Nanobody replacements against a GntR-type helix-turn-helix domain

The starting design was a 125-residue nanobody (VHH), modelled with all three of its CDR loops against the GntR-type helix-turn-helix domain of an uncharacterized Agrobacterium vitis transcriptional regulator from the TAR-I ttuE-ttuC' intergenic region. Every structure and binding outcome here was computed, and none was measured.

Target sequence: AGRVSAAYHAIRNAIRTNVFPPGYQAAEIEIARQLGMSRTPVHEAMARLQEDGLVRILPKKGIIICAL

Starting design: EVQLVESGGGLVQPGGSLRLSCAASRFPFKNYNMYWVRQAPGKGLEWVSEITAILDSTKYPDSVKGRFTISRDNAKNTLYLQMNSLRPEDTAVYYCAATYVLKPVSSGGLDFDYRGQGTLVTVSS

This is the structural model for those sequences.
């Protein structure tokens, strides 16, 4: 499992456990900082998270956490 | 209203150890990054440690790295700072502080949503 998979599962779990609350808007760079990762694997994980309906990607603004 | 209450400060000799606690109440503790900051006499606030809400990821400045350990217990709404190998320059009022998860940290890293009243640590012979 690579860094993209690790980012995906950490963010998914944070959303599922309400550590990342629904409706909140966040920058990818801040998410990467809090995960202790570079921005690239976090960016790549966001596509999968959006496909799952867990986030919505906001061009040039970051992401918004979706309600489960 | 939100409360952050620090305890565990006191007088200790150089080379000694102290463990600070911060009891938090009336906010969703698990949703906050937690911090220790300190203010030495006549100086501004200095960031001392961070523990994030996700993964409990920790960070320290070089001045305390290897000597201080931050930890949190979300079940008890409590933040801790274990301070070992204390030096006279560690003398300060130590504050517990909190910033909502995913909130960007401004330049300097001292713009907190909440900060406690502080506990005095004096390191002296």
């Amino acid at each position: 499992a690579g860094r993209v998979s690790a980012a995906y599962h950490a963010i998914r779990n944070a959303i599922r456990t309400n550590v990342f609350p629904p409706g909140y808007q966040a920058a990818e760079i801040e998410i990467a900082r809090q995960l202790g990762m570079s921005r690239t694997p976090v960016h790549e994980a966001m596509a999968r998270l959006q496909e799952d309906g867990l986030v919505r990607i906001l061009p040039k603004k970051g992401i918004i956490i979706c309600a489960l | 209203e939100v409360q952050l209450v620090e305890s565990g400060g006191g007088l200790v000799q150089p080379g000694g150890s102290l463990r600070l606690s911060c009891a938090a109440s009336r906010f969703p503790f698990k949703n906050y990054n937690m911090y220790w900051v300190r203010q030495a006499p006549g100086k501004g606030l200095e960031w001392v440690s961070e523990i994030t809400a996700i993964l409990d990821s920790t960070k320290y400045p070089d001045s305390v790295k290897g000597r201080f350990t931050i930890s949190r217990d979300n079940a008890k709404n409590t933040l801790y700072l274990q301070m070992n190998s204390l030096r006279p320059e560690d003398t300060a009022v130590y504050y517990c502080a909190a910033t909502y998860v995913l909130k960007p940290v401004s330049s300097g890293g001292l713009d907190f949503d909440y900060r406690g009243q502080g506990t005095l640590v004096t390191v002296s012979s």

Residues are numbered sequentially along each chain, not by an antibody scheme. In CDR1, K30 hydrogen-bonded to the target backbone at T17, and N31 did so at N18 and V19. In CDR2, T52, I54 and L55 covered target A10, F20, Q34 and L35. Binder E50 formed a salt bridge with target R33, which also lay near the like charge of binder K59. In CDR3, Y100, V101 and L102 rested on a largely nonpolar patch of target F20, P21, Y24 and A26. This design was the first incumbent, the best so far, on which each variant was built and against which it was judged.

D56G+K103R+S106T changed two residues without steady contacts, along with K103, which grazed target Y24, E30 and Q34. The takeaway was that predicted binding held steady, and the incumbent stayed. The variant could not be placed reliably, so its contacts were unknown.

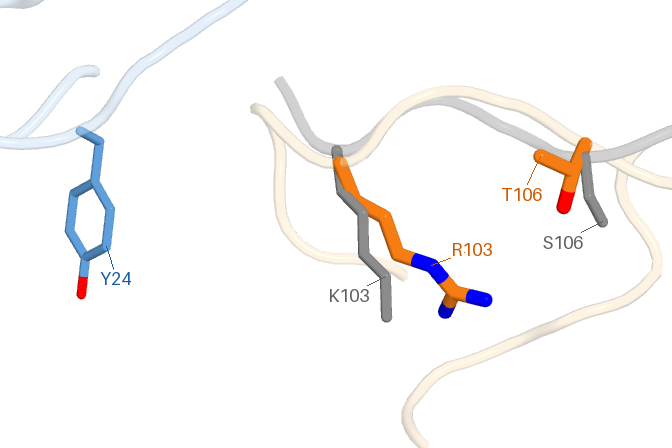
K103R and S106T near target Y24, with old side chains in gray, new ones in orange and target residues in blue. Each close-up shows one of several predicted models, with close polar atoms joined by dashes; the discussion ignores those that don't recur across predictions.

K30H+N33H altered CDR1, where K30 bonded to the backbone of target T17 and N33 brushed target R33 and Q34. With this pair, predicted binding weakened. No dependable pose emerged to show which histidine mattered.

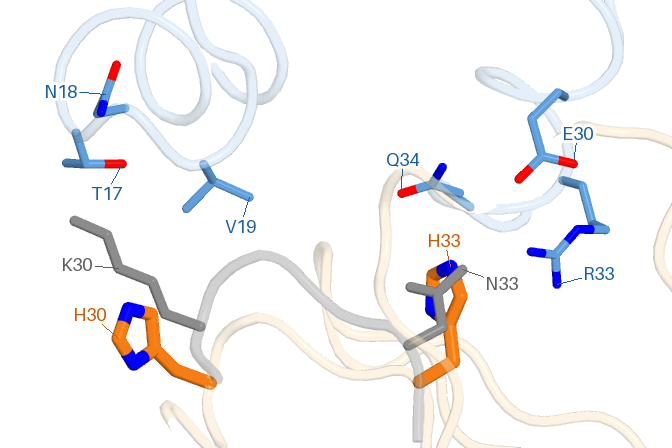
K30H and N33H with target T17, N18, V19, E30, R33 and Q34.

E50Y+I54N+V101W replaced the salt-bridge partner of target R33, the isoleucine on target A10, F20, Q34 and L35, and the valine on target F20. In their presence, modelled binding appeared diminished. The pose was uncertain, though a polar asparagine on a nonpolar surface was one plausible cost.

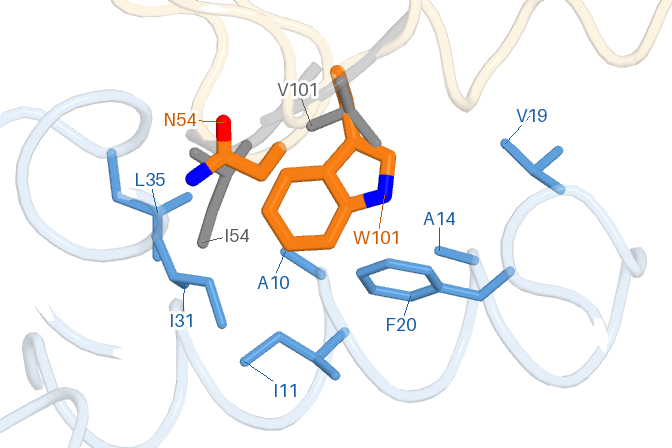
I54N and V101W near target A10, F20, I31 and L35, with the old binder laid onto the new pose.

N31Y+Y100K+G108S changed N31, bonded to the target backbone at N18 and V19, Y100, lying on target P21 and Y24, and G108, which had no lasting contact. The variant was predicted to perform worse than the incumbent. Its placement was too doubtful to explain the loss.

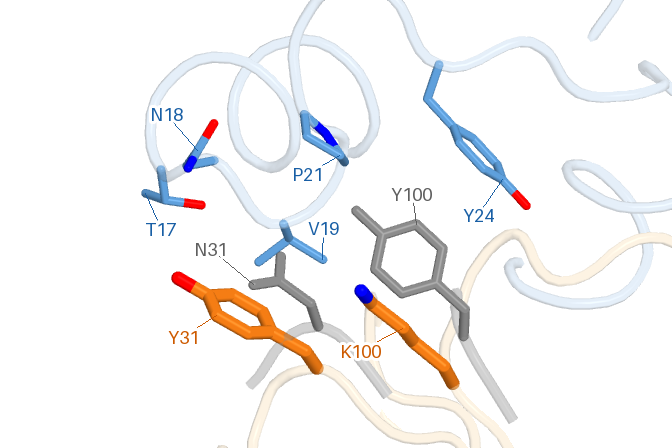
N31Y and Y100K with target T17, N18, V19, P21 and Y24.

K30T+Y100M exchanged the lysine bonded to target T17 and the tyrosine on target P21 and Y24. For this pair, binding was expected to hold, and the incumbent was kept. There was no trustworthy pose, but the tie suggested that neither original side chain was essential.

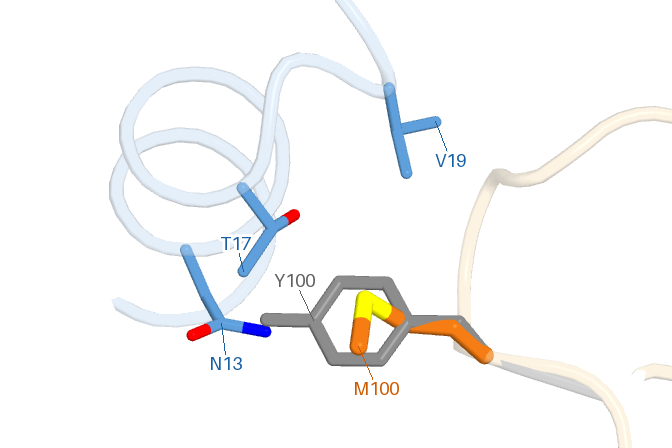
Y100M near target N13, T17 and V19, with the old binder superimposed on the new pose.

S57T+K103R made conservative changes at S57, in slight contact with target Q34, and K103, at the fringe of target Y24, E30 and Q34. The computed takeaway was steady binding, so neither was carried forward. The variant's position on the target was unresolved.

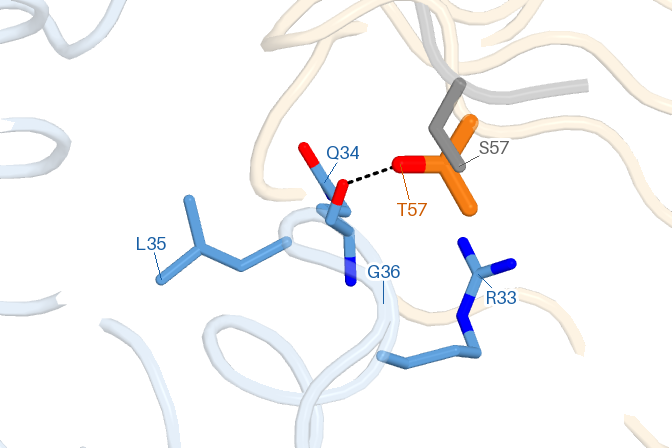
S57T beside target R33, Q34, L35 and G36.

S57V+V105T replaced that same serine near target Q34 and a valine that skimmed target E30 and R33. With these replacements, predicted binding improved, and the variant became the incumbent. V57 settled against target L35 and G36, and T105 hydrogen-bonded to target R33. Binder N33 and the L102 backbone gained hydrogen bonds to target Q34, and L102 reached target I31, while I54 left target A10. Each new side chain probably suited its surroundings better, nonpolar beside leucine and hydroxyl beside charged residues, but their contributions were not separated.

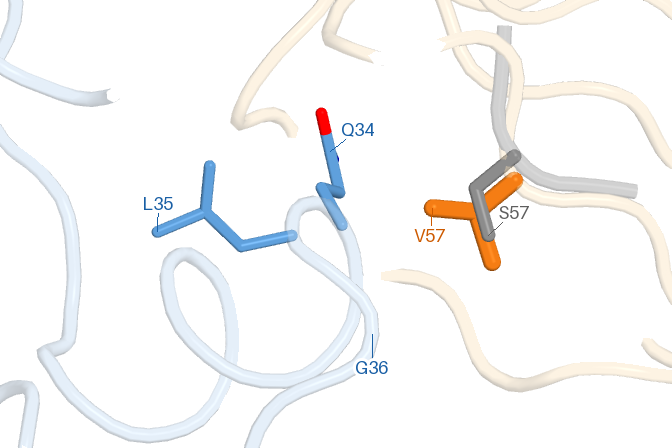
S57V with target Q34, L35 and G36.

T52L+Y100S+K103R changed three contacting residues. In the incumbent, T52 lay against target Q34 and bonded to its backbone, Y100 covered target P21 and Y24, and the K103 backbone bonded to target Y24. In the presence of all three replacements, modelled binding appeared greatly enhanced, and they were carried forward.

The new side chains did little directly: L52 only brushed target R33 through G36, S100 had no steady partner, and R103 grazed target E30 and Q34. Elsewhere, the V101 backbone bonded to target Q34, L102 took up target P21, and N31 leaned on target V19, while K30 and N31 lost their bonds to the target backbone. T105 now engaged target E30. The gain may have come from a resettling of the whole interface, and no single replacement could be credited.

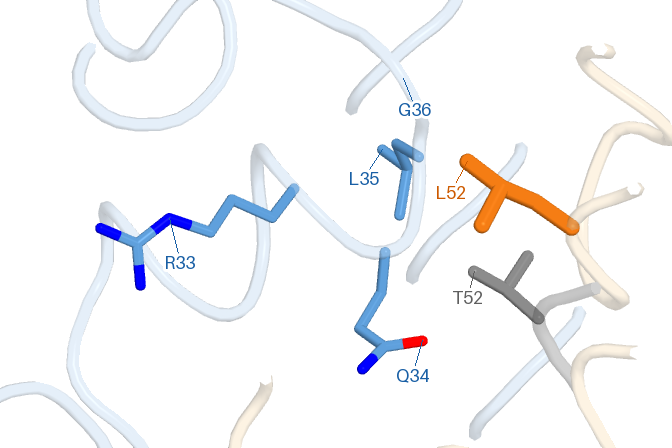
T52L alongside target R33, Q34, L35 and G36.

K30S+V101N changed K30, now only just reaching target T17 and V19, and V101, whose backbone bonded to target Q34. Against the target, the variant was predicted to perform far worse than the incumbent, and it had no reliable pose. Asparagine can offer the same backbone bond, so the valine side chain may have helped shape CDR3, although K30S could also have contributed.

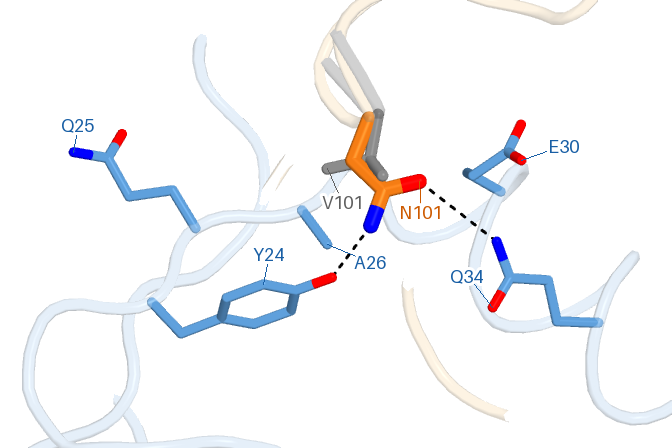
V101N near target Y24, Q25, A26, E30 and Q34, with the old binder laid onto the new pose.

N31V+L102Y replaced the asparagine on target V19 and the leucine on target F20, P21 and Y24. For this variant, binding was expected to fall. V31 kept the V19 contact. Y102 lay on target V19, P21 and Y24 and bonded to the V19 backbone, but no longer touched F20. Binder I54 and T105 added contacts with target V19 and R33, respectively. Leucine may have fitted against target F20 in a way these additions could not replace.

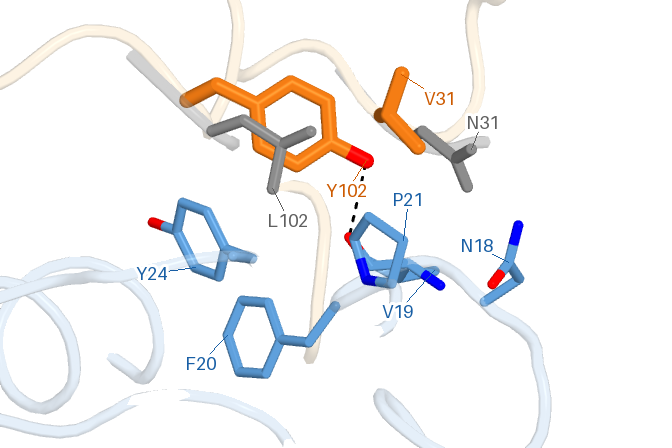
N31V and L102Y with target N18, V19, F20, P21 and Y24.

N33Q+V101H+T105Y enlarged two residues that bonded to target Q34, plus the threonine that held target E30 through both backbone and side chain. The takeaway was that predicted binding deteriorated sharply. No pose was credible, so crowding of these short polar links was only a possible explanation.

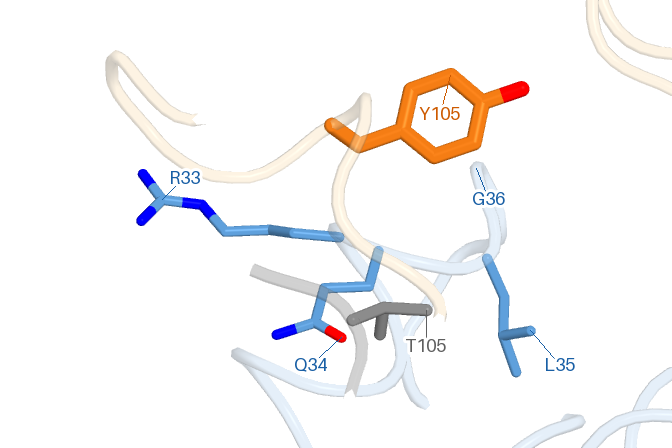
T105Y near target R33, Q34, L35 and G36, with the old binder overlaid on the new pose.

L52T+V57R+T105V changed L52, loosely beside target R33 through G36, V57 on target G36, and T105, bonded to target E30. With this combination, predicted binding weakened greatly. T52 regained its bond to the target Q34 backbone and R57 bonded to that of L35, but V105 scarcely reached target E30 and R33. Binder N33 lost its bond to target Q34, and N31 left target V19. Binder E50 and K59 returned to target R33, and V101 to target F20, suggesting a slide back toward the starting arrangement.

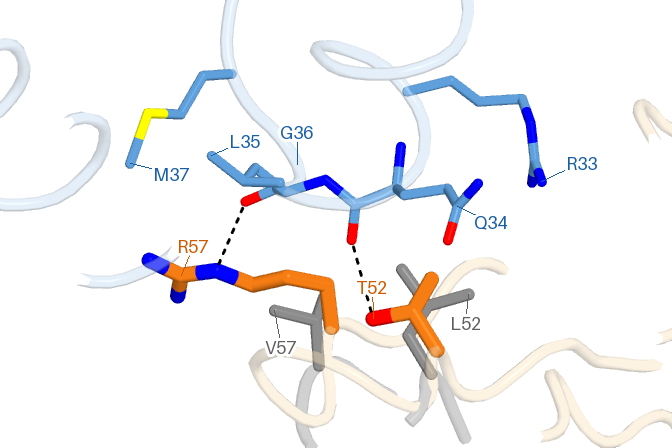
L52T and V57R with target R33 through M37.

V57R+T105V made the same changes to the residues on target G36 and E30 while retaining L52. In their presence, modelled binding appeared diminished. R57 bonded to the target G36 backbone. V105 kept the backbone bond to target E30 but lacked the hydroxyl for the second bond, and L102 lost target F20, either of which may have been costly. The drop was smaller than with L52T included, which argued for leucine at binder position 52, at least in this background.

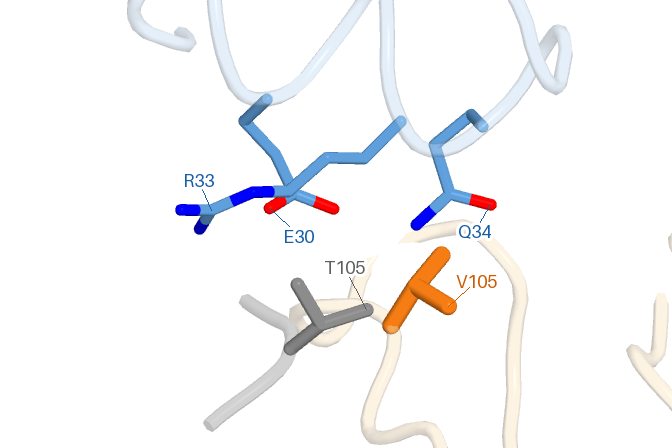
T105V with target E30, R33 and Q34.

D56G+S106T changed one residue each in CDR2 and CDR3, neither in steady contact with the target. The variant was predicted to perform slightly better than the incumbent and took its place. The new residues made no steady contacts either, so contacts did not explain the small gain. The same pair, together with K103R, had made no clear difference to the starting design.

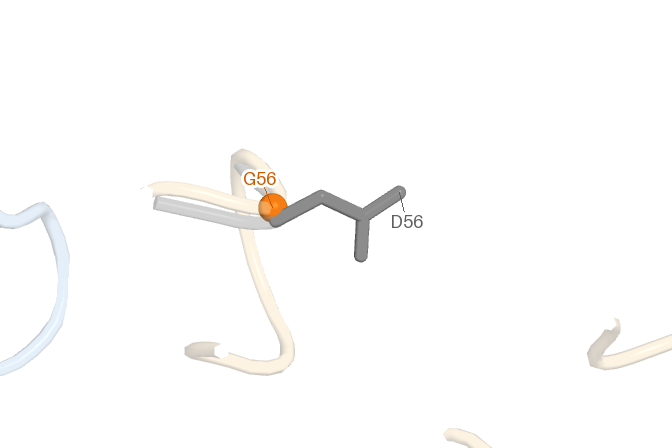
D56G, with no target residue close enough to draw.

V57Y+P104H replaced the valine on target G36 and a proline that grazed target E30. For this pair, binding was expected to fall. Y57 stayed on G36, and H104 hydrogen-bonded to E30. Among other added contacts, the binder E50 salt bridge to target R33 returned, while N31 left target V19. Losing proline's rigidity or accommodating the larger tyrosine may have shifted the binder unfavorably.

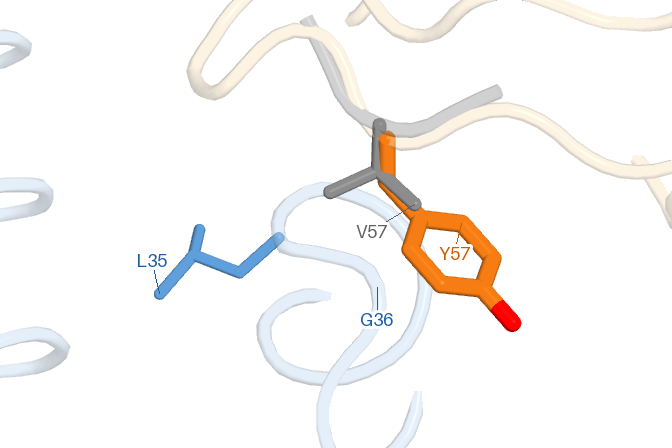
V57Y beside target L35 and G36.

L55Y+R103H+P104K changed L55, resting on target A10 and L35, along with R103 and P104, both marginally touching target E30 and the former also Q34. The takeaway was a large deterioration in predicted binding. Y55 kept leucine's partners and added target M37, while H103 and K104 remained peripheral. Binder E50, L52 and I54 gained contacts with target R33, Q34 and A14, respectively. These contacts did not account for the loss, though the proline had again been removed.

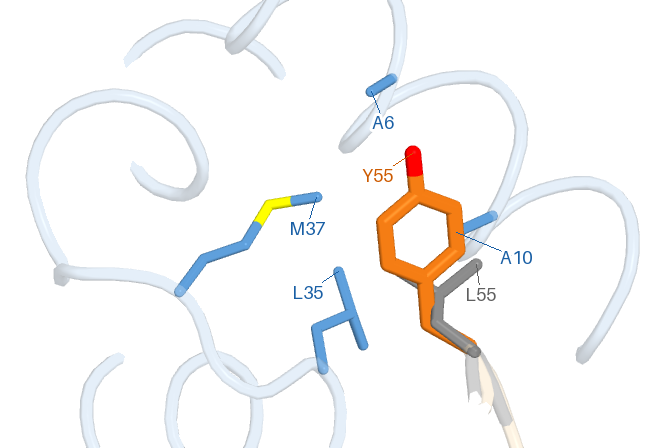
L55Y with target A6, A10, L35 and M37.

K30R+R103K swapped one positive side chain for another at two sites, the first lightly touching target T17 and V19, the second target E30 and Q34. With these swaps, predicted binding held steady, and the incumbent remained. R30 had no stable partner, the K103 backbone and T105 bonded to target Q34, and N31 lost target V19. Both sites seemed peripheral enough to accept either residue.

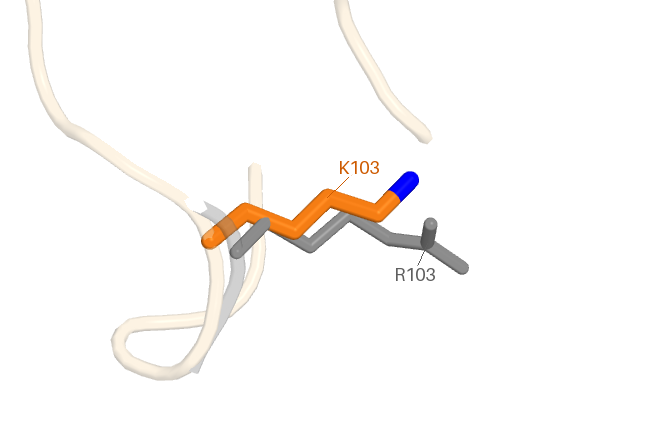
R103K, with no target residue near enough to be shown.

L102M+P104H replaced the leucine on target F20, P21 and Y24 and the proline at the edge of target E30. In their presence, modelled binding appeared diminished. M102 kept target P21 and Y24 but lost F20, and H104 lay along target E30, R33 and Q34, bonding to Q34. Binder E50 and L52 engaged target R33, and I54 replaced N31 on target V19. The missing F20 contact and a looser loop were both plausible causes.

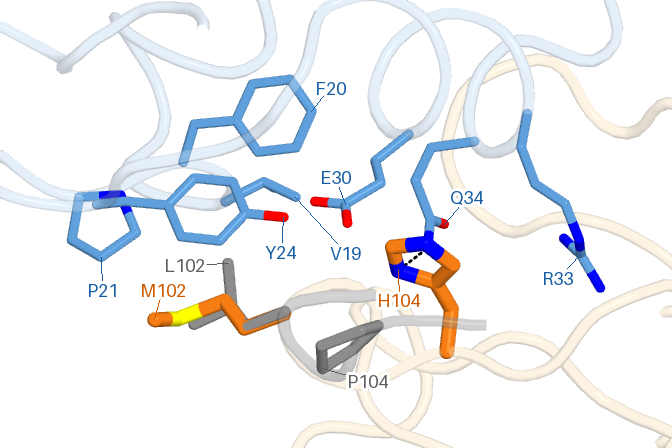
L102M and P104H with target F20, P21, Y24, E30, R33 and Q34.

The best design overall carried T52L+D56G+S57V+Y100S+K103R+V105T+S106T. It was predicted to bind far better than the start, and its interface was modelled with confidence.

Final design: EVQLVESGGGLVQPGGSLRLSCAASRFPFKNYNMYWVRQAPGKGLEWVSEILAILGVTKYPDSVKGRFTISRDNAKNTLYLQMNSLRPEDTAVYYCAATSVLRPTTSGGLDFDYRGQGTLVTVSS

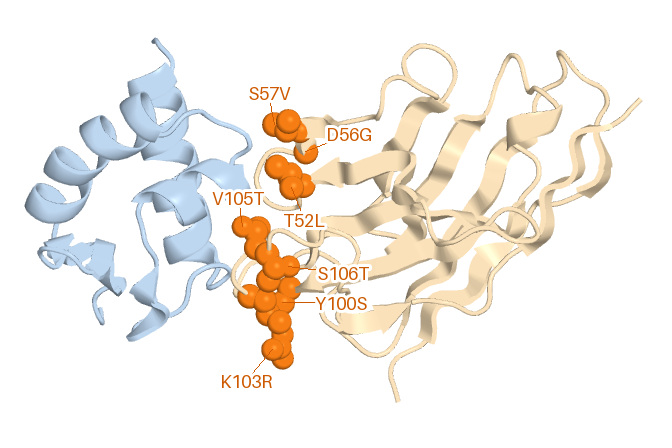
The final complex, with the target in pale blue, the binder in pale orange and side chains that differ from the start as orange spheres.

Against this target, the predictions favored branched aliphatic side chains on the nonpolar surface: binder I54 on target F20 and L35, L55 on target A10 and L35, V57 on target G36, and L102 on target F20, P21 and Y24. Beside these, they favored compact hydrogen-bonding groups, with binder N33 and the V101 backbone holding target Q34, and T105 holding target E30 through both hydroxyl and backbone. Binder N31 added a contact with target V19. Leucine was preferred to threonine at binder position 52 despite touching little, and position 100 did not need an aromatic ring.

The predictions disfavored variants that put larger or polar residues at binder position 101, tyrosine or methionine at 102, arginine or tyrosine at 57, or that gave up P104 or T105. Each of these replacements came with others, so the individual preferences remain inferences. Extra contacts alone were a poor guide: every variant that regained the salt bridge from binder E50 to target R33 was predicted to bind less well than its incumbent.